A binder for this site has to cover exposed hydrophobic side chains while also accommodating the acidic groups beside them, which are costly to pull out of water unless they find a partner. The site belongs to a bacterial polymerase beta nucleotidyltransferase domain-containing protein, and the binder is a nanobody. All structures and binding effects described here are computed, and none has been measured.

Target sequence: MSKIYTVPELQSVLSPIFRANGVRKATLFGSYAKGVATASSDVDLLVDSGLRGLAFFGLLEQVTEALDTPVDLIDVSQVETGSEIAREIQKSGVALFEQ

Starting nanobody: EVQLVESGGGLVQPGGSLRLSCAASGRIISINASAWYRQAPGKGRELVAGITSDGSTEYADSVKGRFTISRDNAKNTLYLQMNSLRPEDTAVYYCAAIIQIPDDRYPGRIKNPLYWGQGTLVTVSS

Residues are numbered sequentially along each chain, without an antibody numbering scheme. Every change is made in the binder and judged against the reference, the best design so far, which is initially the starting nanobody.

## Round 1: I51L + P107Y

I51 in CDR2 grazes target L54, and P107 in CDR3 grazes target E84. With I51L + P107Y, the modelled interaction gets weaker. L51 remains marginal, while Y107 makes a backbone hydrogen bond to E84. These contacts do not explain the decline, and neither change can be blamed alone.

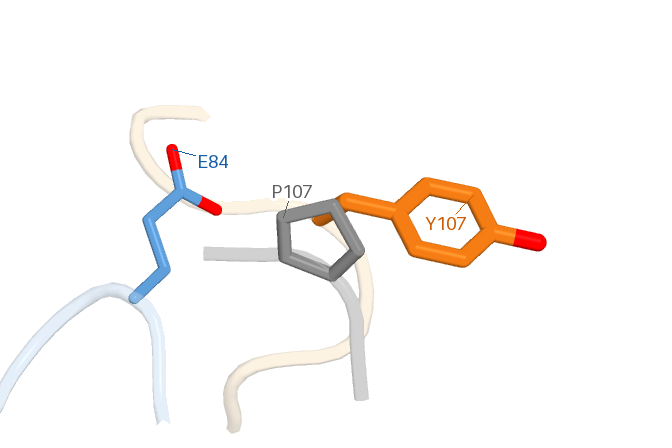
P107Y beside target E84, with the old side chain in gray, the new one in orange and the target residue in blue. Dashes in these pictures mark polar contacts in a single prediction; the discussion ignores those that don't recur across predictions.

## Round 2: L114P

L114P replaces a CDR3 leucine that rests against F57, L60 and E61 on a target helix. The variant scores far below the reference. No reliable bound arrangement emerges, perhaps because proline both removes the leucine's reach and constrains the loop backbone.

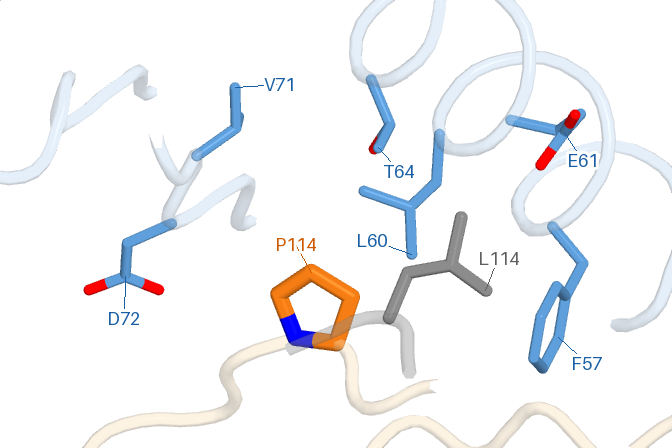
L114P with target F57, L60, E61, T64, V71 and D72.

## Round 3: A33T

A33T enlarges a CDR1 alanine that lies against target F57. This design is predicted to bind better and becomes the reference. T33 keeps F57 and also reaches target L54, suggesting that a small branched side chain fills spare room beside the two hydrophobic residues.

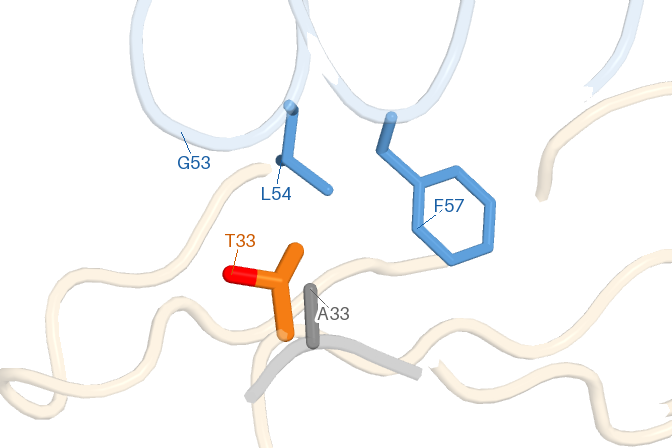
A33T with target G53, L54 and F57.

## Round 4: T33P + R109Y

T33 touches target L54 and F57, while R109 in CDR3 forms a salt bridge with target D72 and leans on I85. T33P + R109Y underperforms in silico by a wide margin.

P33 loses L54. Y109 contacts target D72, I74 and I85, but trades the salt bridge for a hydrogen bond. Elsewhere, binder P107 and N112 gain contacts, while R105 loses its bridge to D72 and Y106 its hydrogen bond to target E88. Lost packing and lost charge pairing may both contribute.

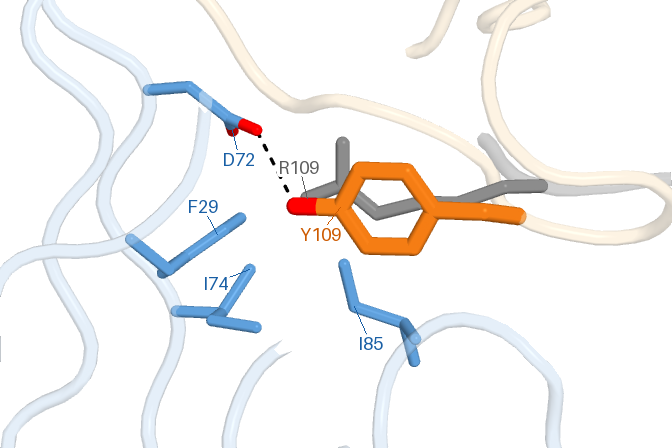
R109Y with target F29, D72, I74 and I85.

## Round 5: L114M

L114M puts a flexible, unbranched chain where leucine meets target F57, L60 and E61. Predicted binding is worse. Methionine touches the same residues, so the contacts leave the difference unexplained, though leucine's branched shape may fit more closely.

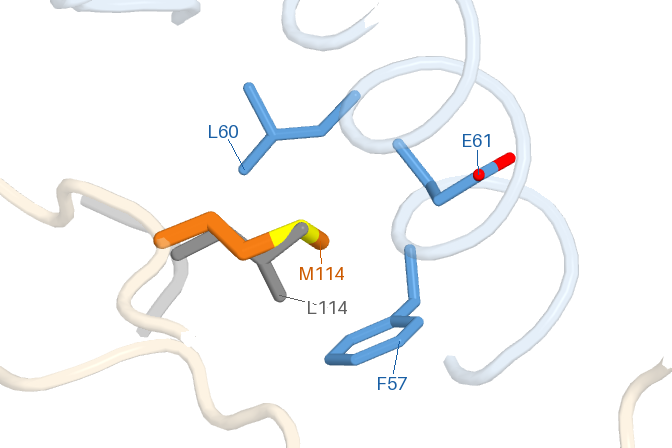
L114M with target F57, L60 and E61.

## Round 6: T33I

T33I exchanges the threonine against target L54 and F57 for a larger, fully nonpolar residue. The design scores below the reference. I33 keeps both partners and adds target G53, but binder T52 loses its own G53 contact. The extra bulk may simply displace a neighbor.

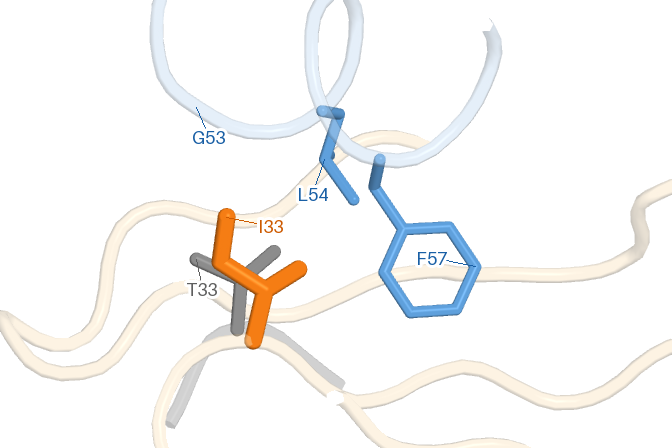
T33I with target G53, L54 and F57.

## Round 7: I98Y

I98 in CDR3 sits against target F57 and L60, and I98Y gives it an aromatic ring. The modelled interaction gets much weaker. The binder can no longer be placed with confidence, possibly because a long, rigid side chain with a polar tip cannot fit this hydrophobic space.

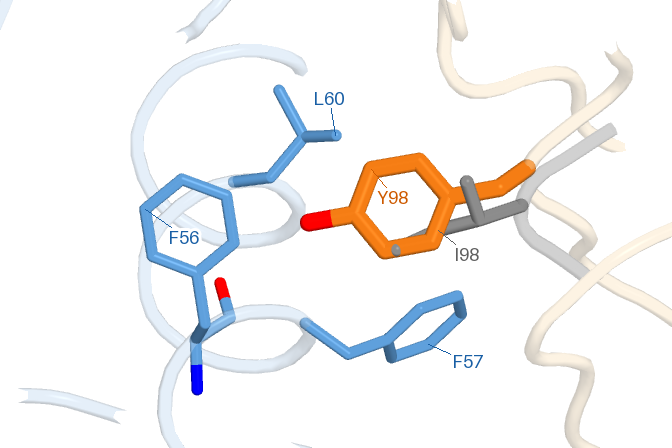
I98Y with target F56, F57 and L60.

## Round 8: Y106P

Y106P removes a CDR3 tyrosine that lies along target E88 and hydrogen-bonds to it. The variant is predicted to bind much worse. P106 has no lasting target contact, and binder R105 loses its bridge to target D72. Binder D103 also leaves its like-charge encounter with D72, but any relief appears outweighed by the missing tyrosine and a disturbed loop.

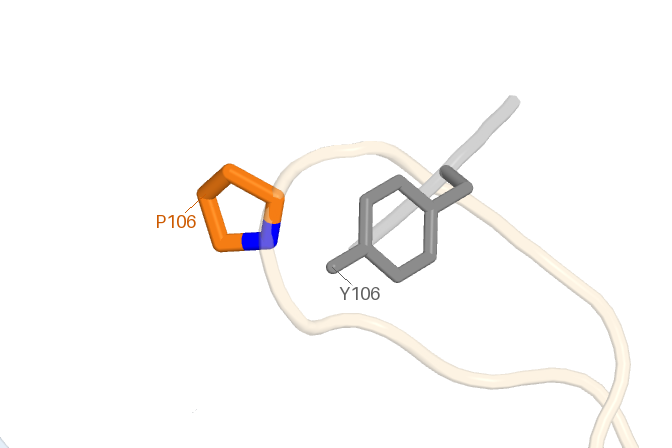
Y106P with the old binder laid onto the new pose and no target residue close enough to be drawn.

## Round 9: Y106R

Y106R places a positive charge where tyrosine meets target E88. It scores far below the reference. R106 pairs with target D44 instead of E88, and binder R105 loses its bridges to both D44 and D72. The arginines seem to compete, and, as with proline, the tyrosine's contacts go unreplaced.

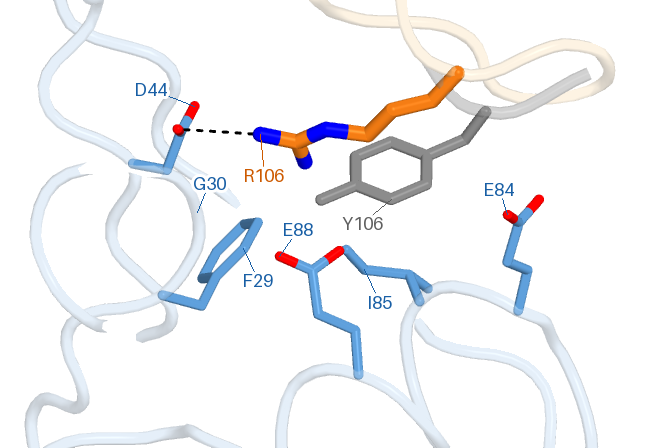
Y106R with target F29, G30, D44, E84, I85 and E88.

## Round 10: E58F + R105D

E58 in CDR2 touches target L54, and R105 in CDR3 bridges to target D44 and D72. E58F + R105D underperforms in silico. F58 retains L54, whereas D105 finds no stable partner. Reversing the charge beside two aspartates is a likely cost, although this pair does not isolate it.

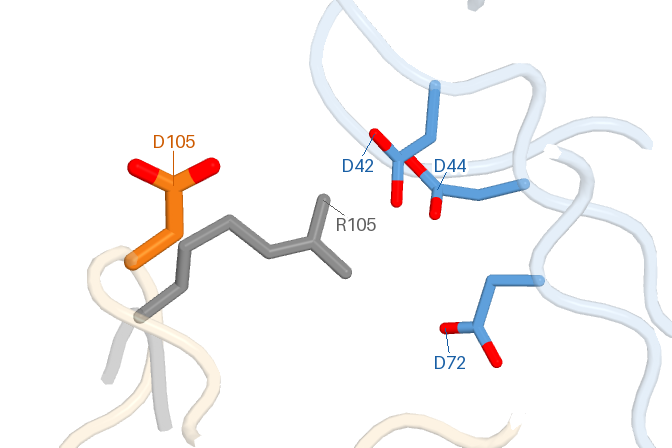
R105D with target D42, D44 and D72.

## Round 11: L114N

L114N swaps the leucine on target F57, L60 and E61 for a polar residue of similar size. Predicted binding is far worse, and the complex has no well-defined geometry. Together with the proline and methionine results, this suggests a need for both hydrophobicity and leucine's shape.

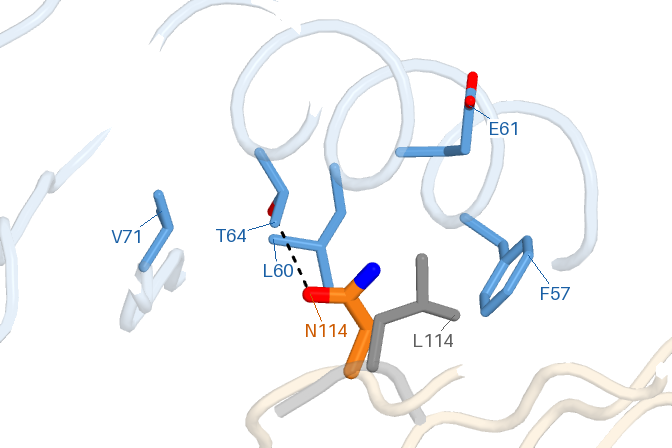
L114N with target F57, L60, E61, T64 and V71.

## Round 12: G50N

G50N adds a side chain to a CDR2 glycine that only brushes target L54. The modelled interaction becomes far weaker, with no dependable placement of the binder. Glycine may matter here for the space it leaves or the backbone shape it permits.

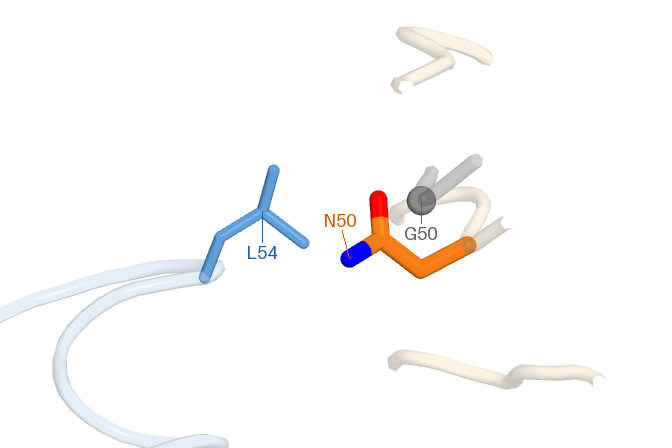
G50N beside target L54.

## Round 13: G50A + K111H

G50A + K111H alters the same glycine near target L54, along with a CDR3 lysine that bridges to target D42 and touches D72. The pair scores far below the reference. Its contacts are too uncertain to read. Crowding at binder position 50 is plausible, as is a lost salt bridge, since histidine is shorter than lysine and mostly neutral.

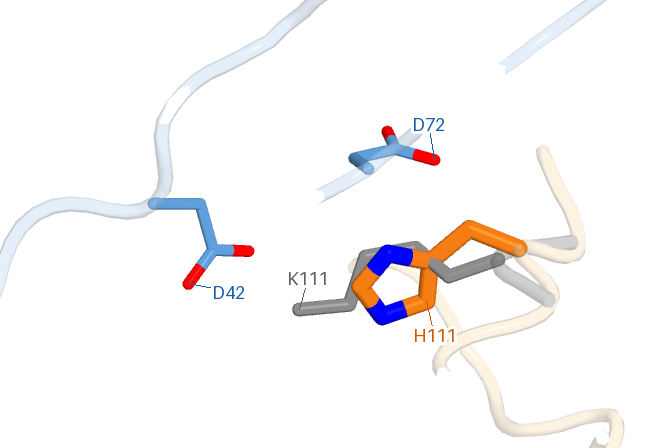
K111H with target D42 and D72.

## Round 14: R109N

R109N shortens and neutralizes the arginine that pairs with target D72 and rests on I85. The design is predicted to bind worse. N109 keeps I85 but loses the salt bridge, which probably accounts for the decline.

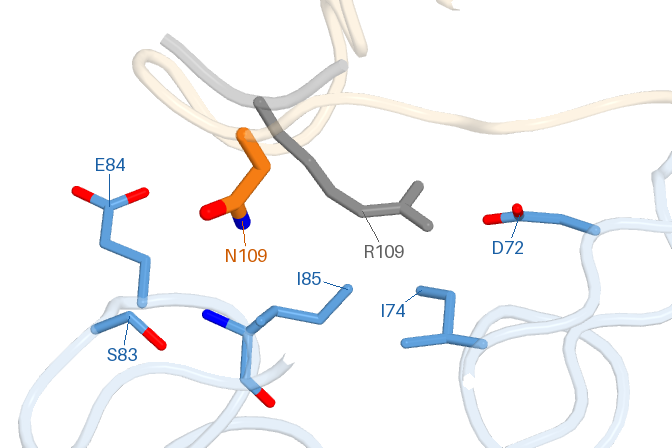
R109N with target D72, I74, S83, E84 and I85.

## Round 15: R109K

R109K keeps a positive charge at the position contacting target D72 and I85. It underperforms heavily in silico and yields no trustworthy complex. Charge alone thus seems insufficient, and arginine's reach and flat guanidinium group may matter. Why lysine fares worse than asparagine remains unexplained.

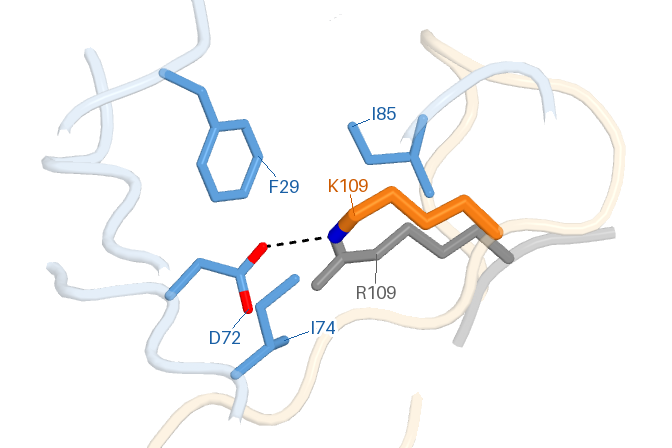
R109K with target F29, D72, I74 and I85.

## Round 16: Q100R + N112Q

In CDR3, Q100 has no persistent target contact and N112 only skims target L60. With Q100R + N112Q, the modelled interaction gets stronger, and both changes join A33T in the reference.

R100 still lacks a steady partner, while Q112 lightly touches target L60, D72 and Q78. The longer amide may reach polar groups more easily, or the added positive charge may suit the acidic surface. Neither change can claim the gain alone.

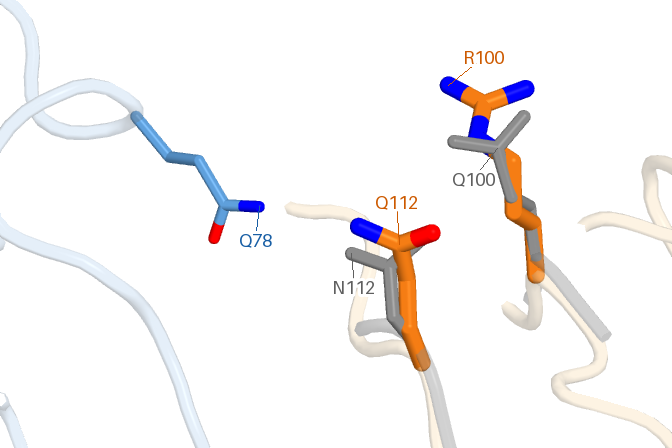
N112Q and Q100R, with target Q78.

## Round 17: A97W + K111R

A97 in CDR3 makes glancing contact with target F57, and K111 pairs with target D42. A97W + K111R is predicted to bind much worse. W97 still only grazes F57, R111 keeps the bridge, and binder A96 gains contact with F57. These contacts do not account for the loss, though the bulky tryptophan might strain the base of the loop.

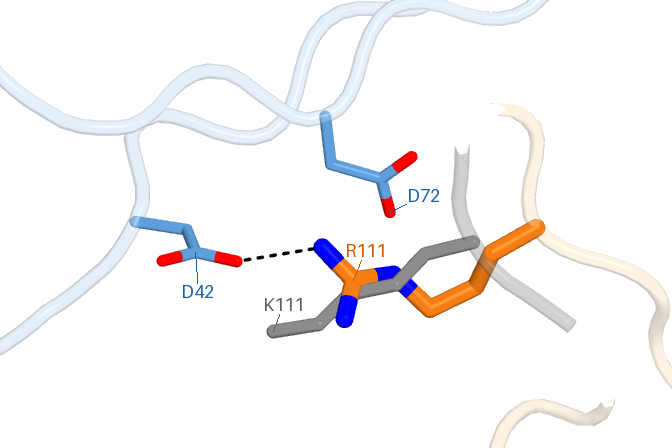
K111R with target D42 and D72.

## Round 18: Y106R + L114W

In the current reference, Y106 touches target E84 and hydrogen-bonds to E88, while L114 covers target F57, L60 and E61. Y106R + L114W scores far below that design, and no credible bound structure results. Y106R was already costly alone, so the tryptophan's share is unknown.

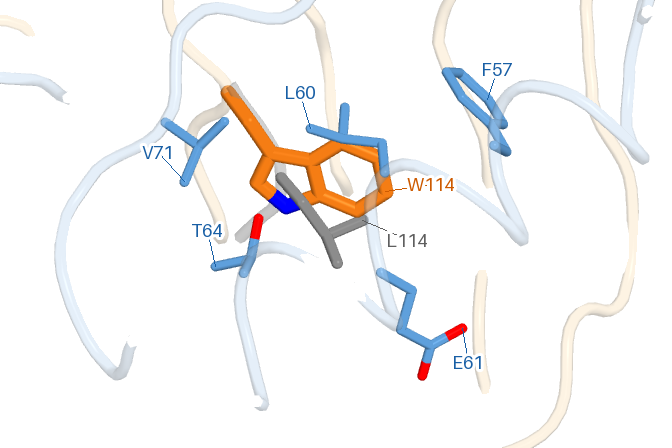
L114W with target F57, L60, E61, T64 and V71.

## Round 19: P113K

P113K replaces a CDR3 proline in faint contact with target L60 and V71. The modelled interaction gets much stronger, and the change is kept.

K113 lies against target D42 and D72 and forms a salt bridge with D42. Other binder residues gain packing: T33 on target G53, I98 on F56 and R109 on F29. Binder R105 gives up its bridge to D72. Lysine probably helps by pairing with the acidic patch, and removing proline may also let the loop settle more closely.

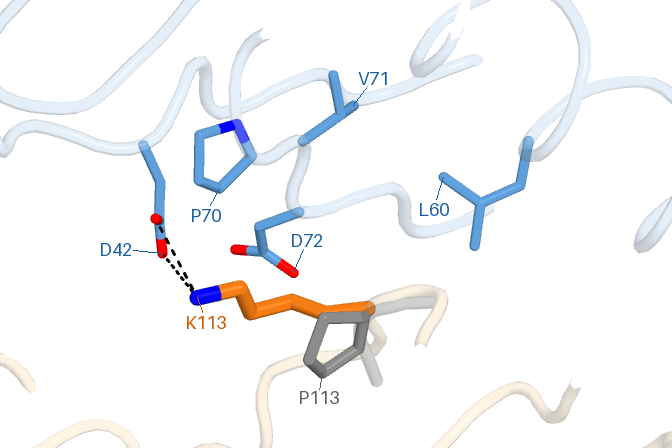
P113K with target D42, L60, P70, V71 and D72.

## The resulting design

The best design carries A33T + Q100R + N112Q + P113K. It is predicted to bind far better than the starting nanobody, and its interface is modelled with confidence. Here binder Q112 hydrogen-bonds to target D72, Q78 and the backbone of L73.

Final sequence: EVQLVESGGGLVQPGGSLRLSCAASGRIISINTSAWYRQAPGKGRELVAGITSDGSTEYADSVKGRFTISRDNAKNTLYLQMNSLRPEDTAVYYCAAIIRIPDDRYPGRIKQKLYWGQGTLVTVSS

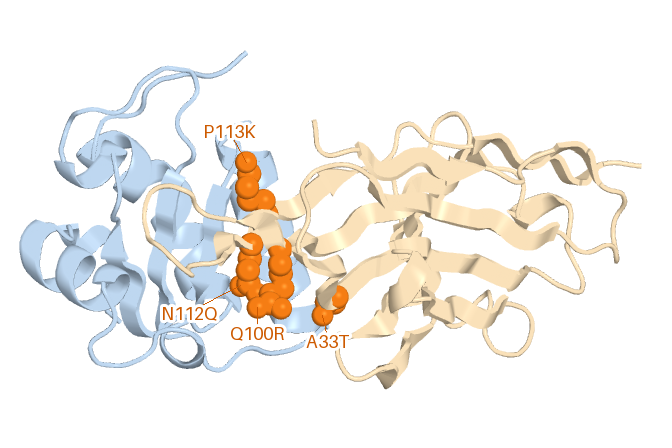
The whole final complex, with the target in pale blue, the binder in pale orange and the side chains that differ from the start as orange spheres.

## What this target wants

Around target L54, F57 and L60, the predictions favor closely fitted side chains of modest size: threonine at binder position 33, isoleucine at 98 and leucine at 114, with glycine retained at 50. Binder A35 and Y37 also cover F57, but were not varied.

Against the acidic patch of target D42, D44 and D72, they favor well-placed positive charges: arginine at binder positions 105 and 109, and lysine at 111 and 113. Binder Q112 adds hydrogen bonds along a target strand, and Y106 covers target I85 and E88. The evidence for binder positions 100, 105, 111 and 112 is less direct, because they changed only in pairs.

The predictions disfavor extra bulk at binder positions 33, 50 and 98, proline at 106 or 114, and a polar or more flexible substitute for L114. They also argue against treating positive charges as interchangeable, since lysine does not stand in for R109, and arginine at 106 takes a partner from its neighbor.